Replacements in a minibinder against F420H(2):quinone oxidoreductase

The target is F420H(2):quinone oxidoreductase from Stenotrophomonas.

Target sequence: MLRAVAYRSVAVPGIDAPRLERIVHGAQRFNRMAGVTGAMLFDGARFLQYIEGPEDGIEGAIGRIRSSSDHERLHMLGDSVIETRRFPSWDMSCLMQPNTVLDRLFVAPWGSMDRSLDPAGNPVGGLLLLRRLID

Starting binder: SEDFEEAFYELFNEVSRLSRRRKDRDLDQAAYDYFFAFKDAQRSPGSASKRREFQRSKDRLERLVERLKRQ

This is the structural model for those sequences.
Amino acid sequence: MLRAVAYRSVAVPGIDAPRLERIVHGAQRFNRMAGVTGAMLFDGARFLQYIEGPEDGIEGAIGRIRSSSDHERLHMLGDSVIETRRFPSWDMSCLMQPNTVLDRLFVAPWGSMDRSLDPAGNPVGGLLLLRRLID
Amino acid sequence: SEDFEEAFYELFNEVSRLSRRRKDRDLDQAAYDYFFAFKDAQRSPGSASKRREFQRSKDRLERLVERLKRQ
């Protein structure tokens, strides 16, 4: 059984390039061992992360995310069971984006993630918007 | 200003794709330095020192990219 989670958060003050590199590398190491794939977006102040994988791997990743001192104001955007991975080859690379892109993703619907990849879906889901950025 | 931002993100995205393929930690760090220098320059558009830092980070990144493409 696969599970997908999307969340947003606010980076703590003082995040710089070395600290961001450590954040990303730490997520990559944990997620590789946990069978978790996904992506992280950063605009200089705020994070959005999408993760997918086996239930126990996702539970472990969420625990790590909730205990992290690198961000605050964690807010879950979506959490659902999925049939297949959406980003099976993504190793949690961090994509730097303008704040306007994150603004759009934060207000998009993240409900049923199986339906949010439907190009005919209306309104356009957060997962589809994320997929367009990655492709 | 909008064209400047688009050009920045075009280069940054190209670099990110190269970095994922090559798994190069120095390229990752240079890309992050460039991103933060860009944000600092945006916050302080009248600062000559922030513009110089941004240009230096861009030049360093371009040299690393050129080196990696020749490999």
């Amino acid at each position: 059984m696969l599970r997908a989670v999307a969340y947003r958060s606010v980076a703590v003050p003082g995040i710089d390039a070395p600290r961001l590199e450590r954040i990303v590398h730490g997520a990559q190491r944990f997620n590789r061992m946990a069978g978790v794939t996904g992506a992280m977006l950063f605009d200089g102040a705020r994070f959005l992360q999408y993760i997918e994988g086996p239930e126990d791997g996702i539970e472990g990743a969420i625990g790590r995310i909730r205990s992290s001192s690198d961000h605050e104001r964690l807010h879950m955007l979506g959490d659902s069971v999925i049939e297949t991975r959406r980003f099976p080859s993504w190793d949690m690379s961090c994509l730097m984006q303008p704040n306007t892109v994150l603004d759009r993703l934060f207000v998009a619907p993240w409900g049923s993630m199986d339906r949010s990849l439907d190009p005919a879906g209306n309104p356009v889901g957060g997962l589809l918007l994320l997929r367009r950025l990655i492709d | 200003s909008e064209d400047f931002e688009e050009a920045f993100y075009e280069l940054f995205n190209e670099v990110s794709r190269l970095s994922r393929r090559r798994k190069d930690r120095d390229l990752d760090q240079a890309a992050y330095d460039y991103f933060f220098a860009f944000k600092d320059a945006q916050r302080s558009p009248g600062s000559a020192s922030k513009r110089r830092e941004f240009q230096r980070s861009k030049d360093r990144l371009e040299r690393l990219v050129e080196r990696l493409k020749r490999q």

All structures and binding effects described here are computed, not measured.

Trial 1. For R25D+Y32I, the predicted effect on binding is unfavorable, and the starting binder remains the template, the best design so far. Binder Arg25 forms a salt bridge with target Glu21 and a hydrogen bond with His25, while binder Tyr32 rests against target Ala17, Leu20, Glu21 and Met96. The variant cannot be placed reliably on the target. Aspartate may repel Glu21 and isoleucine may lack the ring's reach, but the two effects cannot be separated.

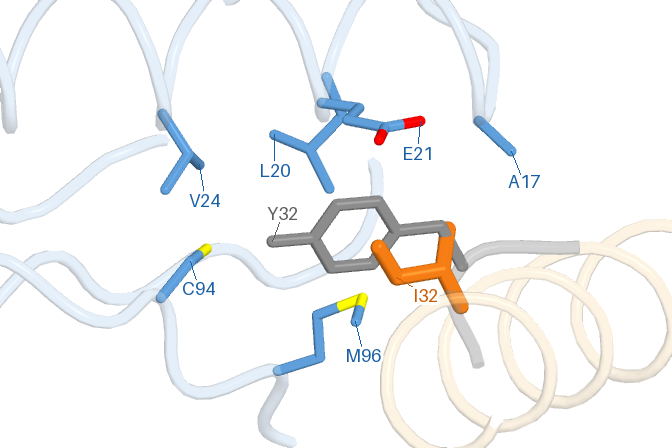
Y32I near target Ala17, Leu20, Glu21 and Met96, with the old side chain gray, the new one orange and target residues blue. Only one of the repeated predictions is pictured each time, with dashes for its possible hydrogen bonds; the text goes by what most predictions agree on, which may be fewer bonds.

Trial 2. Effect on affinity, D28L: essentially none expected. Neither aspartate nor leucine at this position in the binder's second helix keeps a steady contact, so the added hydrophobic surface apparently finds no partner. The template stays.

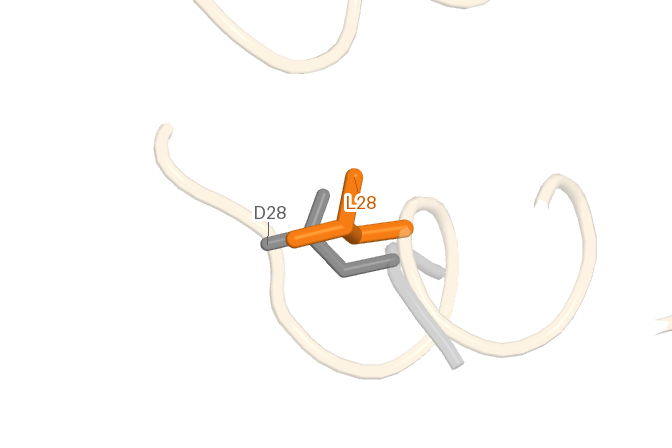
D28L, with no target residue close enough to draw.

Trial 3. The D33G+F35Y variant is predicted to bind about as well as the template, and is not adopted. Binder position 33 only grazes target Ala17, before and after. Binder Phe35 lies against target Phe42, Asp43, Gly44 and Met96; tyrosine keeps the packing on Gly44 and Met96 and hydrogen-bonds to the backbone of Asp43 and Gly44. Meanwhile binder Lys39 loses its own bond to the Asp43 backbone, and binder Arg20 leaves target Ser93. Gains and losses may cancel.

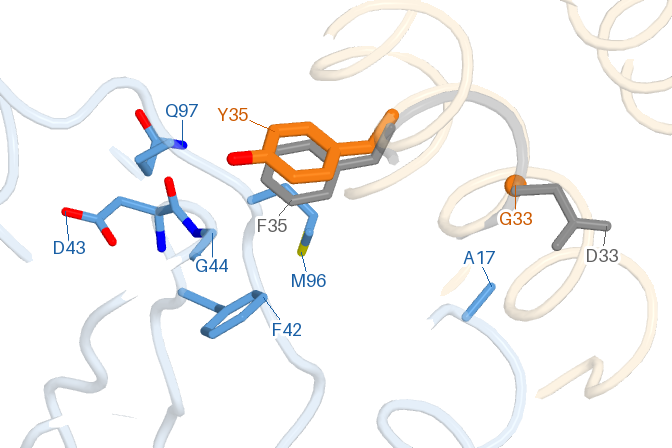
D33G+F35Y near target Ala17, Phe42, Asp43, Gly44 and Met96.

Trial 4. Under E5Q+Q29N, modelled affinity for the target goes down, and the template is kept. Binder Glu5 only brushes target Pro98, and binder Gln29 is equally marginal at target Ala17 and Pro18. These conservative replacements nevertheless leave no dependable model of the complex, which such light contacts do not explain.

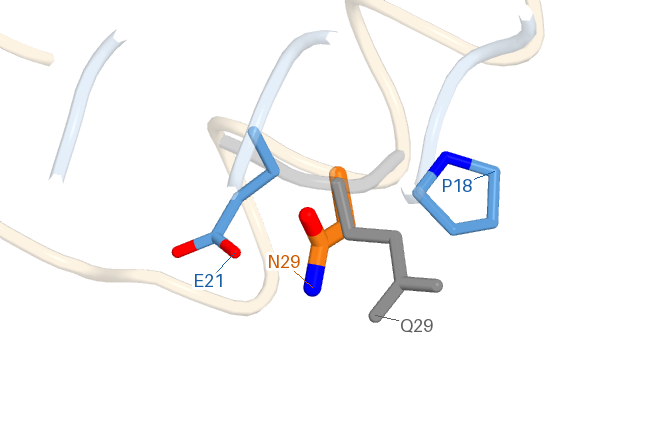
Q29N near target Pro18 and Glu21.

Trial 5. With F12L in place, predicted binding rises sharply, and this variant becomes the template. Phenylalanine and leucine at this position in the binder's first helix both pack against target Met96, but the neighboring binder Asn13 now gains a hydrogen bond to target Gln97. The smaller side chain may let the helix settle more comfortably against this stretch of the target while preserving the hydrophobic contact.

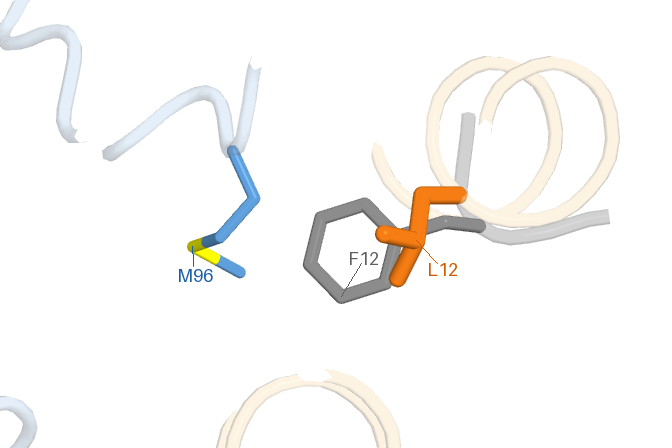
F12L beside target Met96.

Trial 6. Computed affinity for the target after E5F+R25S: greatly reduced. Binder position 5 gives up its faint touch on target Pro98. Serine at binder position 25, short and uncharged, retains none of arginine's interactions with target Glu21 and His25. That loss is the likelier cause, although the second replacement prevents a firm assignment. The template stands.

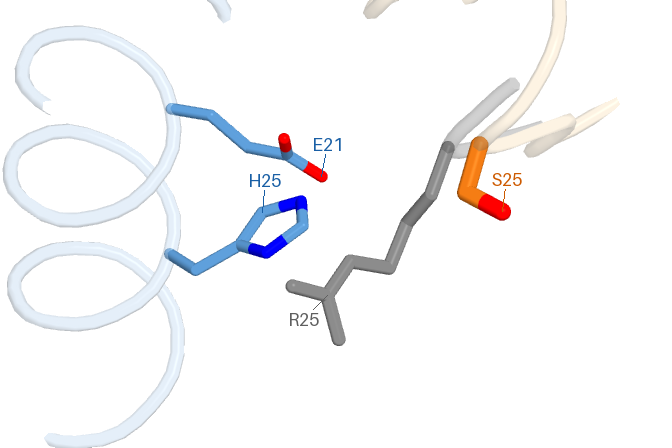
R25S near target Glu21 and His25.

Trial 7. For Q29Y+F36R, the predicted effect on binding is strongly unfavorable, and neither replacement is kept. Binder Tyr29 packs against target Ala17, Pro18 and Glu21, which glutamine only skims, and binder Tyr32 gains contacts with target Ile15, Asp16 and Phe42. However, binder Phe36 covers target Ile15, Asp16, Ala17, Leu20 and Phe42, whereas arginine merely grazes Ile15 and Asp16. Binder Arg25 also leaves target His25, and the template's salt bridge from binder Lys23 to target Asp91 opens. A charged chain is plausibly a poor substitute for a ring on this largely nonpolar patch.

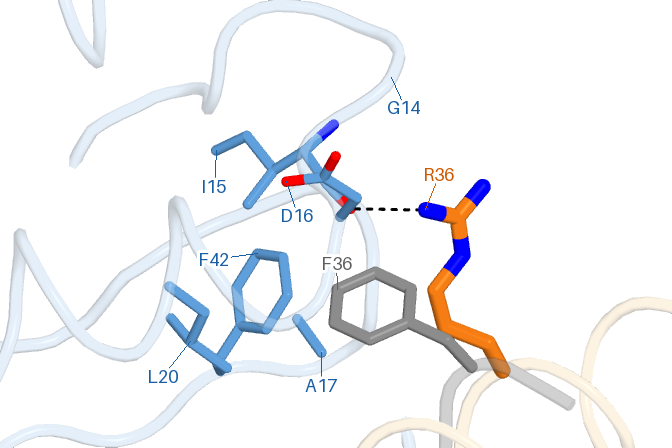
F36R near target Ile15, Asp16, Ala17, Leu20 and Phe42.

Trial 8. Effect on affinity, S16Q: little or none expected. Binder Ser16 scarcely reaches target Leu95. The longer glutamine packs against Leu95 and Met96 and hydrogen-bonds to the backbone of target Cys94 and Met96, but binder Lys23 loses its salt bridge to target Asp91. That loss, or the cost of stripping water from an amide, may offset the new contacts. The template is retained.

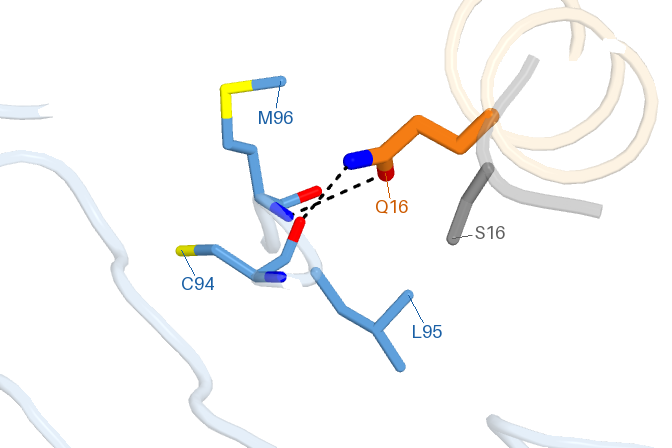
S16Q beside target Cys94, Leu95 and Met96.

Trial 9. The Y32M variant is predicted to be much the same as the template in binding, and is set aside. Like tyrosine, methionine in the binder's second helix contacts target Ala17, Leu20, Glu21 and Met96, and it exchanges Cys94 for Val24. This suggests that the site needs nonpolar bulk and reach more than a ring or a hydroxyl group.

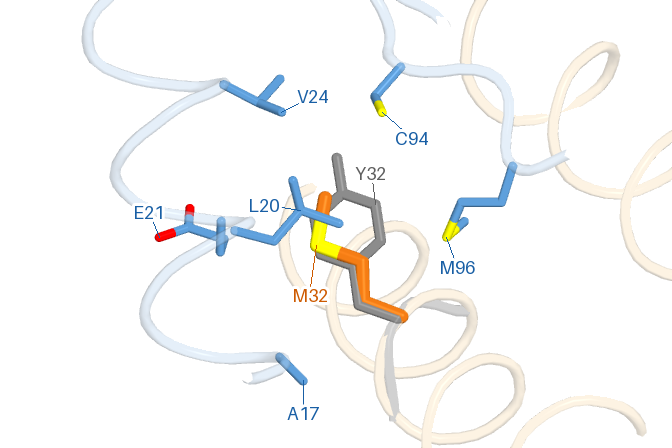
Y32M among target Ala17, Leu20, Glu21, Val24, Cys94 and Met96.

Trial 10. Under R20L, modelled affinity for the target goes down, so arginine stays. Arg20, in the binder's first helix, lies against target Trp90 and Ser93. Leucine keeps Trp90 and trades Ser93 for Leu95 and Ile134. These hydrophobic pairings look reasonable and do not explain the decline; arginine's length and charge may simply suit the tryptophan and its surroundings better.

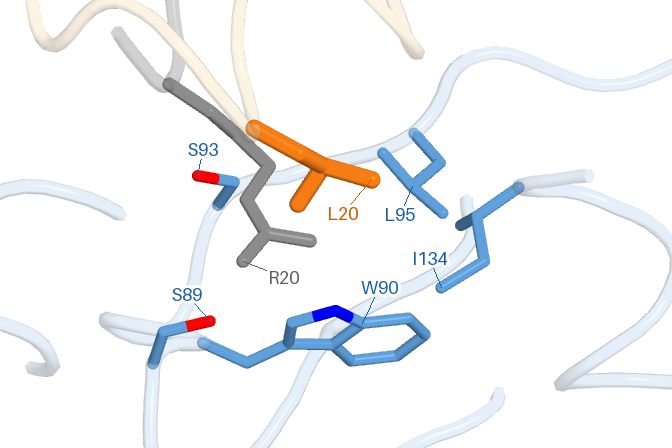
R20L near target Trp90, Ser93, Leu95 and Ile134.

Trial 11. With F35M in place, predicted binding falls steeply, and the template is unchanged. Methionine at binder position 35 still meets target Asp43 and Met96 but loses the ring's contacts with Phe42 and Gly44. The hydrogen bonds from binder Asn13 to target Gln97 and from binder Arg25 to target His25 also disappear. A flat, rigid ring seems to seat the binder here in a way that a flexible chain cannot.

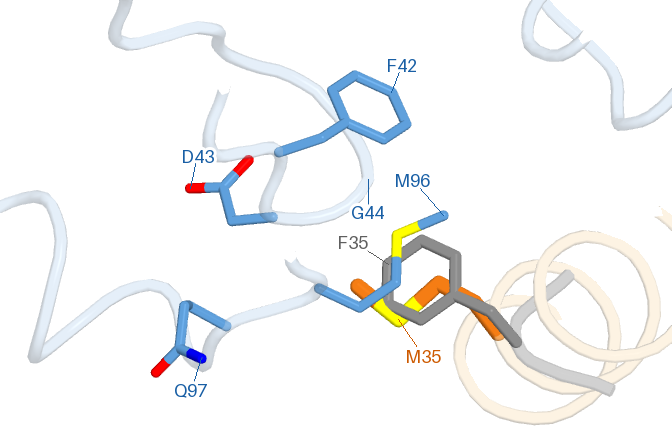
F35M near target Phe42, Asp43, Gly44 and Met96.

Trial 12. Computed affinity for the target after S49E: about unchanged. This position in the binder's third helix has no lasting contact with the target as either serine or glutamate, so the new charge presumably faces solvent. The replacement is not carried forward.

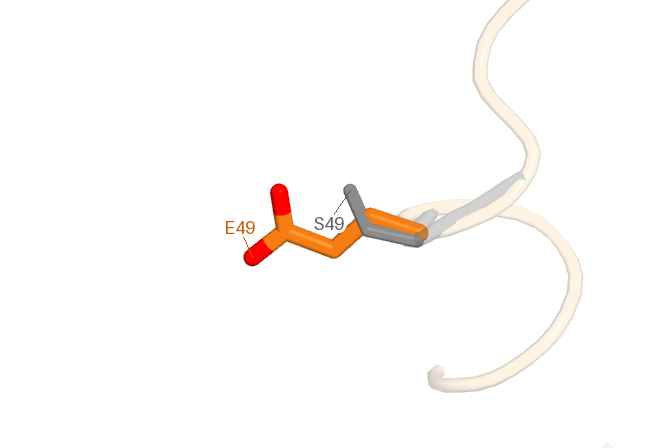
S49E, with no target residue within drawing range.

Trial 13. For Y9L, the predicted effect on binding is strongly unfavorable, and tyrosine is retained. Tyr9, in the binder's first helix, spans target Met96, Gln97 and Pro98, whereas leucine reaches only Pro98. The broad ring is probably needed to cover this stretch, even though leucine serves well a helical turn away at binder position 12.

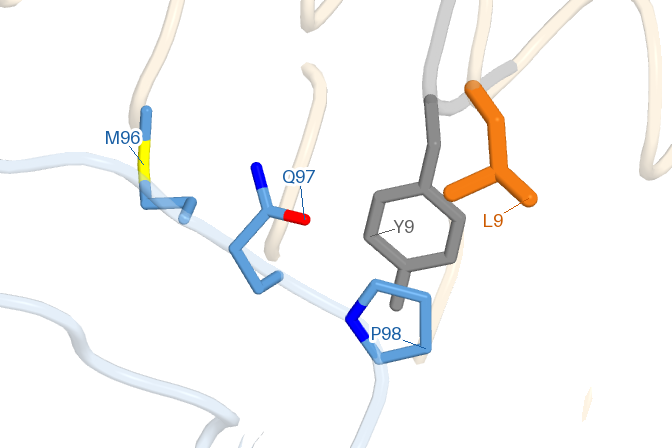
Y9L near target Met96, Gln97 and Pro98.

Trial 14. Effect on affinity, F36M: expected to be severely detrimental. Binder Phe36 fits against target Ile15, Asp16, Ala17, Leu20 and Phe42, but with methionine no trustworthy bound arrangement emerges. Because this replacement is made alone and remains nonpolar, it suggests that the ring's shape matters as well as its hydrophobicity. The template stays.

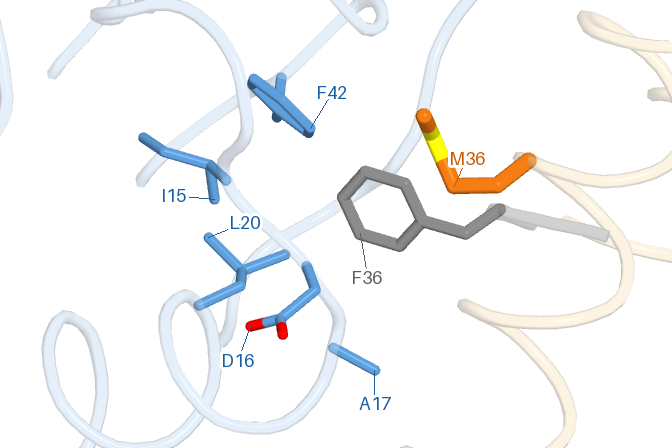
F36M near target Ile15, Asp16, Ala17, Leu20 and Phe42.

Trial 15. The Q29R+D33I variant is predicted to be a stronger binder than the template, and takes its place. Binder Gln29 only skims target Ala17, Pro18 and Glu21, while arginine lies along Glu21 and forms a salt bridge with it. Binder position 33 still just grazes target Ala17. The charge pair is the visible gain, but removing aspartate near an acidic surface may also help, and neither replacement is tested alone.

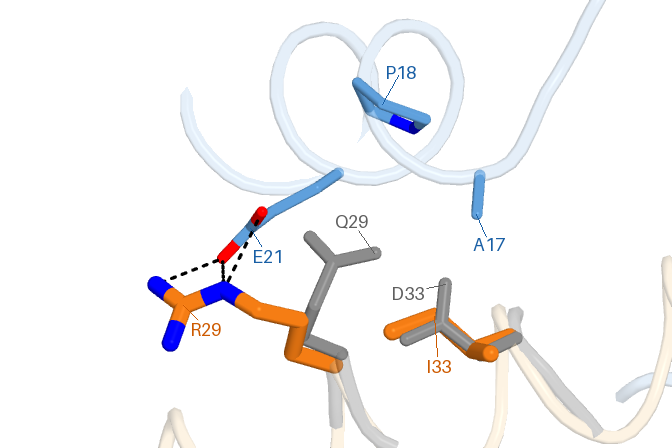
Q29R+D33I near target Ala17, Pro18 and Glu21.

Trial 16. Under N13P+F35Y, modelled affinity for the target drops sharply, and both replacements are discarded. Binder Tyr35 hydrogen-bonds to the backbone of target Asp43, Gly44 and Gln97 but lacks phenylalanine's packing on Phe42. Proline removes the bond from binder Asn13 to target Gln97. Binder Tyr9 also loses target Met96 and Gln97, and binder Lys39 loses the Asp43 backbone. Since F35Y is part of a neutral pair in trial 3, distortion of the first helix by proline is the more plausible cause, though it is not isolated.

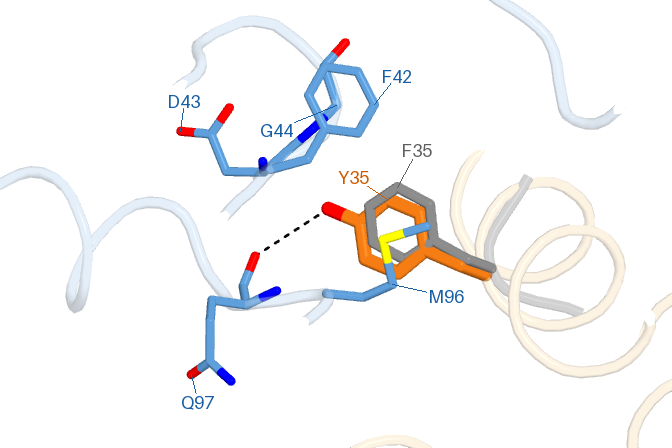
F35Y near target Phe42, Asp43, Gly44, Met96 and Gln97.

The best design is the template from trial 15, carrying F12L+Q29R+D33I. It is predicted to bind far better than the starting binder, with a confidently modelled interface.

Final binder: SEDFEEAFYELLNEVSRLSRRRKDRDLDRAAYIYFFAFKDAQRSPGSASKRREFQRSKDRLERLVERLKRQ

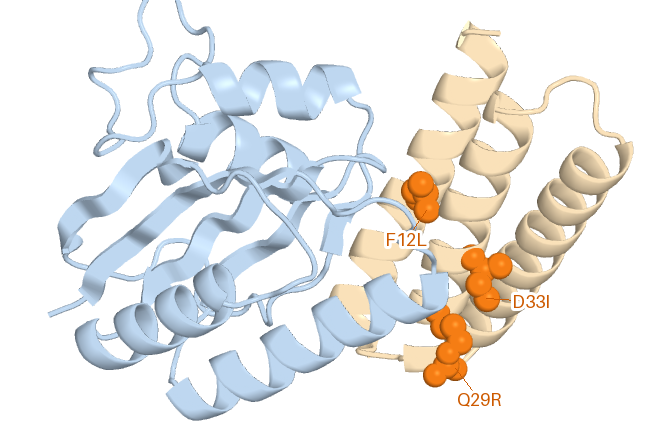
The final complex, with the target pale blue, the binder pale orange and side chains that differ from the start as orange spheres.

The predictions favor a binder that surrounds target Met96 and covers the neighboring Leu20 and Phe42 with well-fitted nonpolar side chains. Aromatic rings are preferred at binder positions 9, 35 and 36, leucine outperforms phenylalanine at 12, and either tyrosine or methionine serves at 32.

Around this core, the favored design pairs binder Asn13 with target Gln97, Lys23 with target Asp91, Arg25 with target His25, Arg29 with target Glu21, and Lys39 with the target's Asp43 backbone. Binder Arg20 lies on target Trp90 and bonds to the backbone of Ile134.

The predictions argue against leucine at binder positions 9 or 20 and methionine at 35 or 36. On the weaker evidence of paired replacements, they also disfavor proline at 13, aspartate or serine at 25, and arginine at 36. The replacements at 28 and 49, which make no steady contact, bring no predicted gain, and neither do the extra hydrogen bonds from glutamine at 16.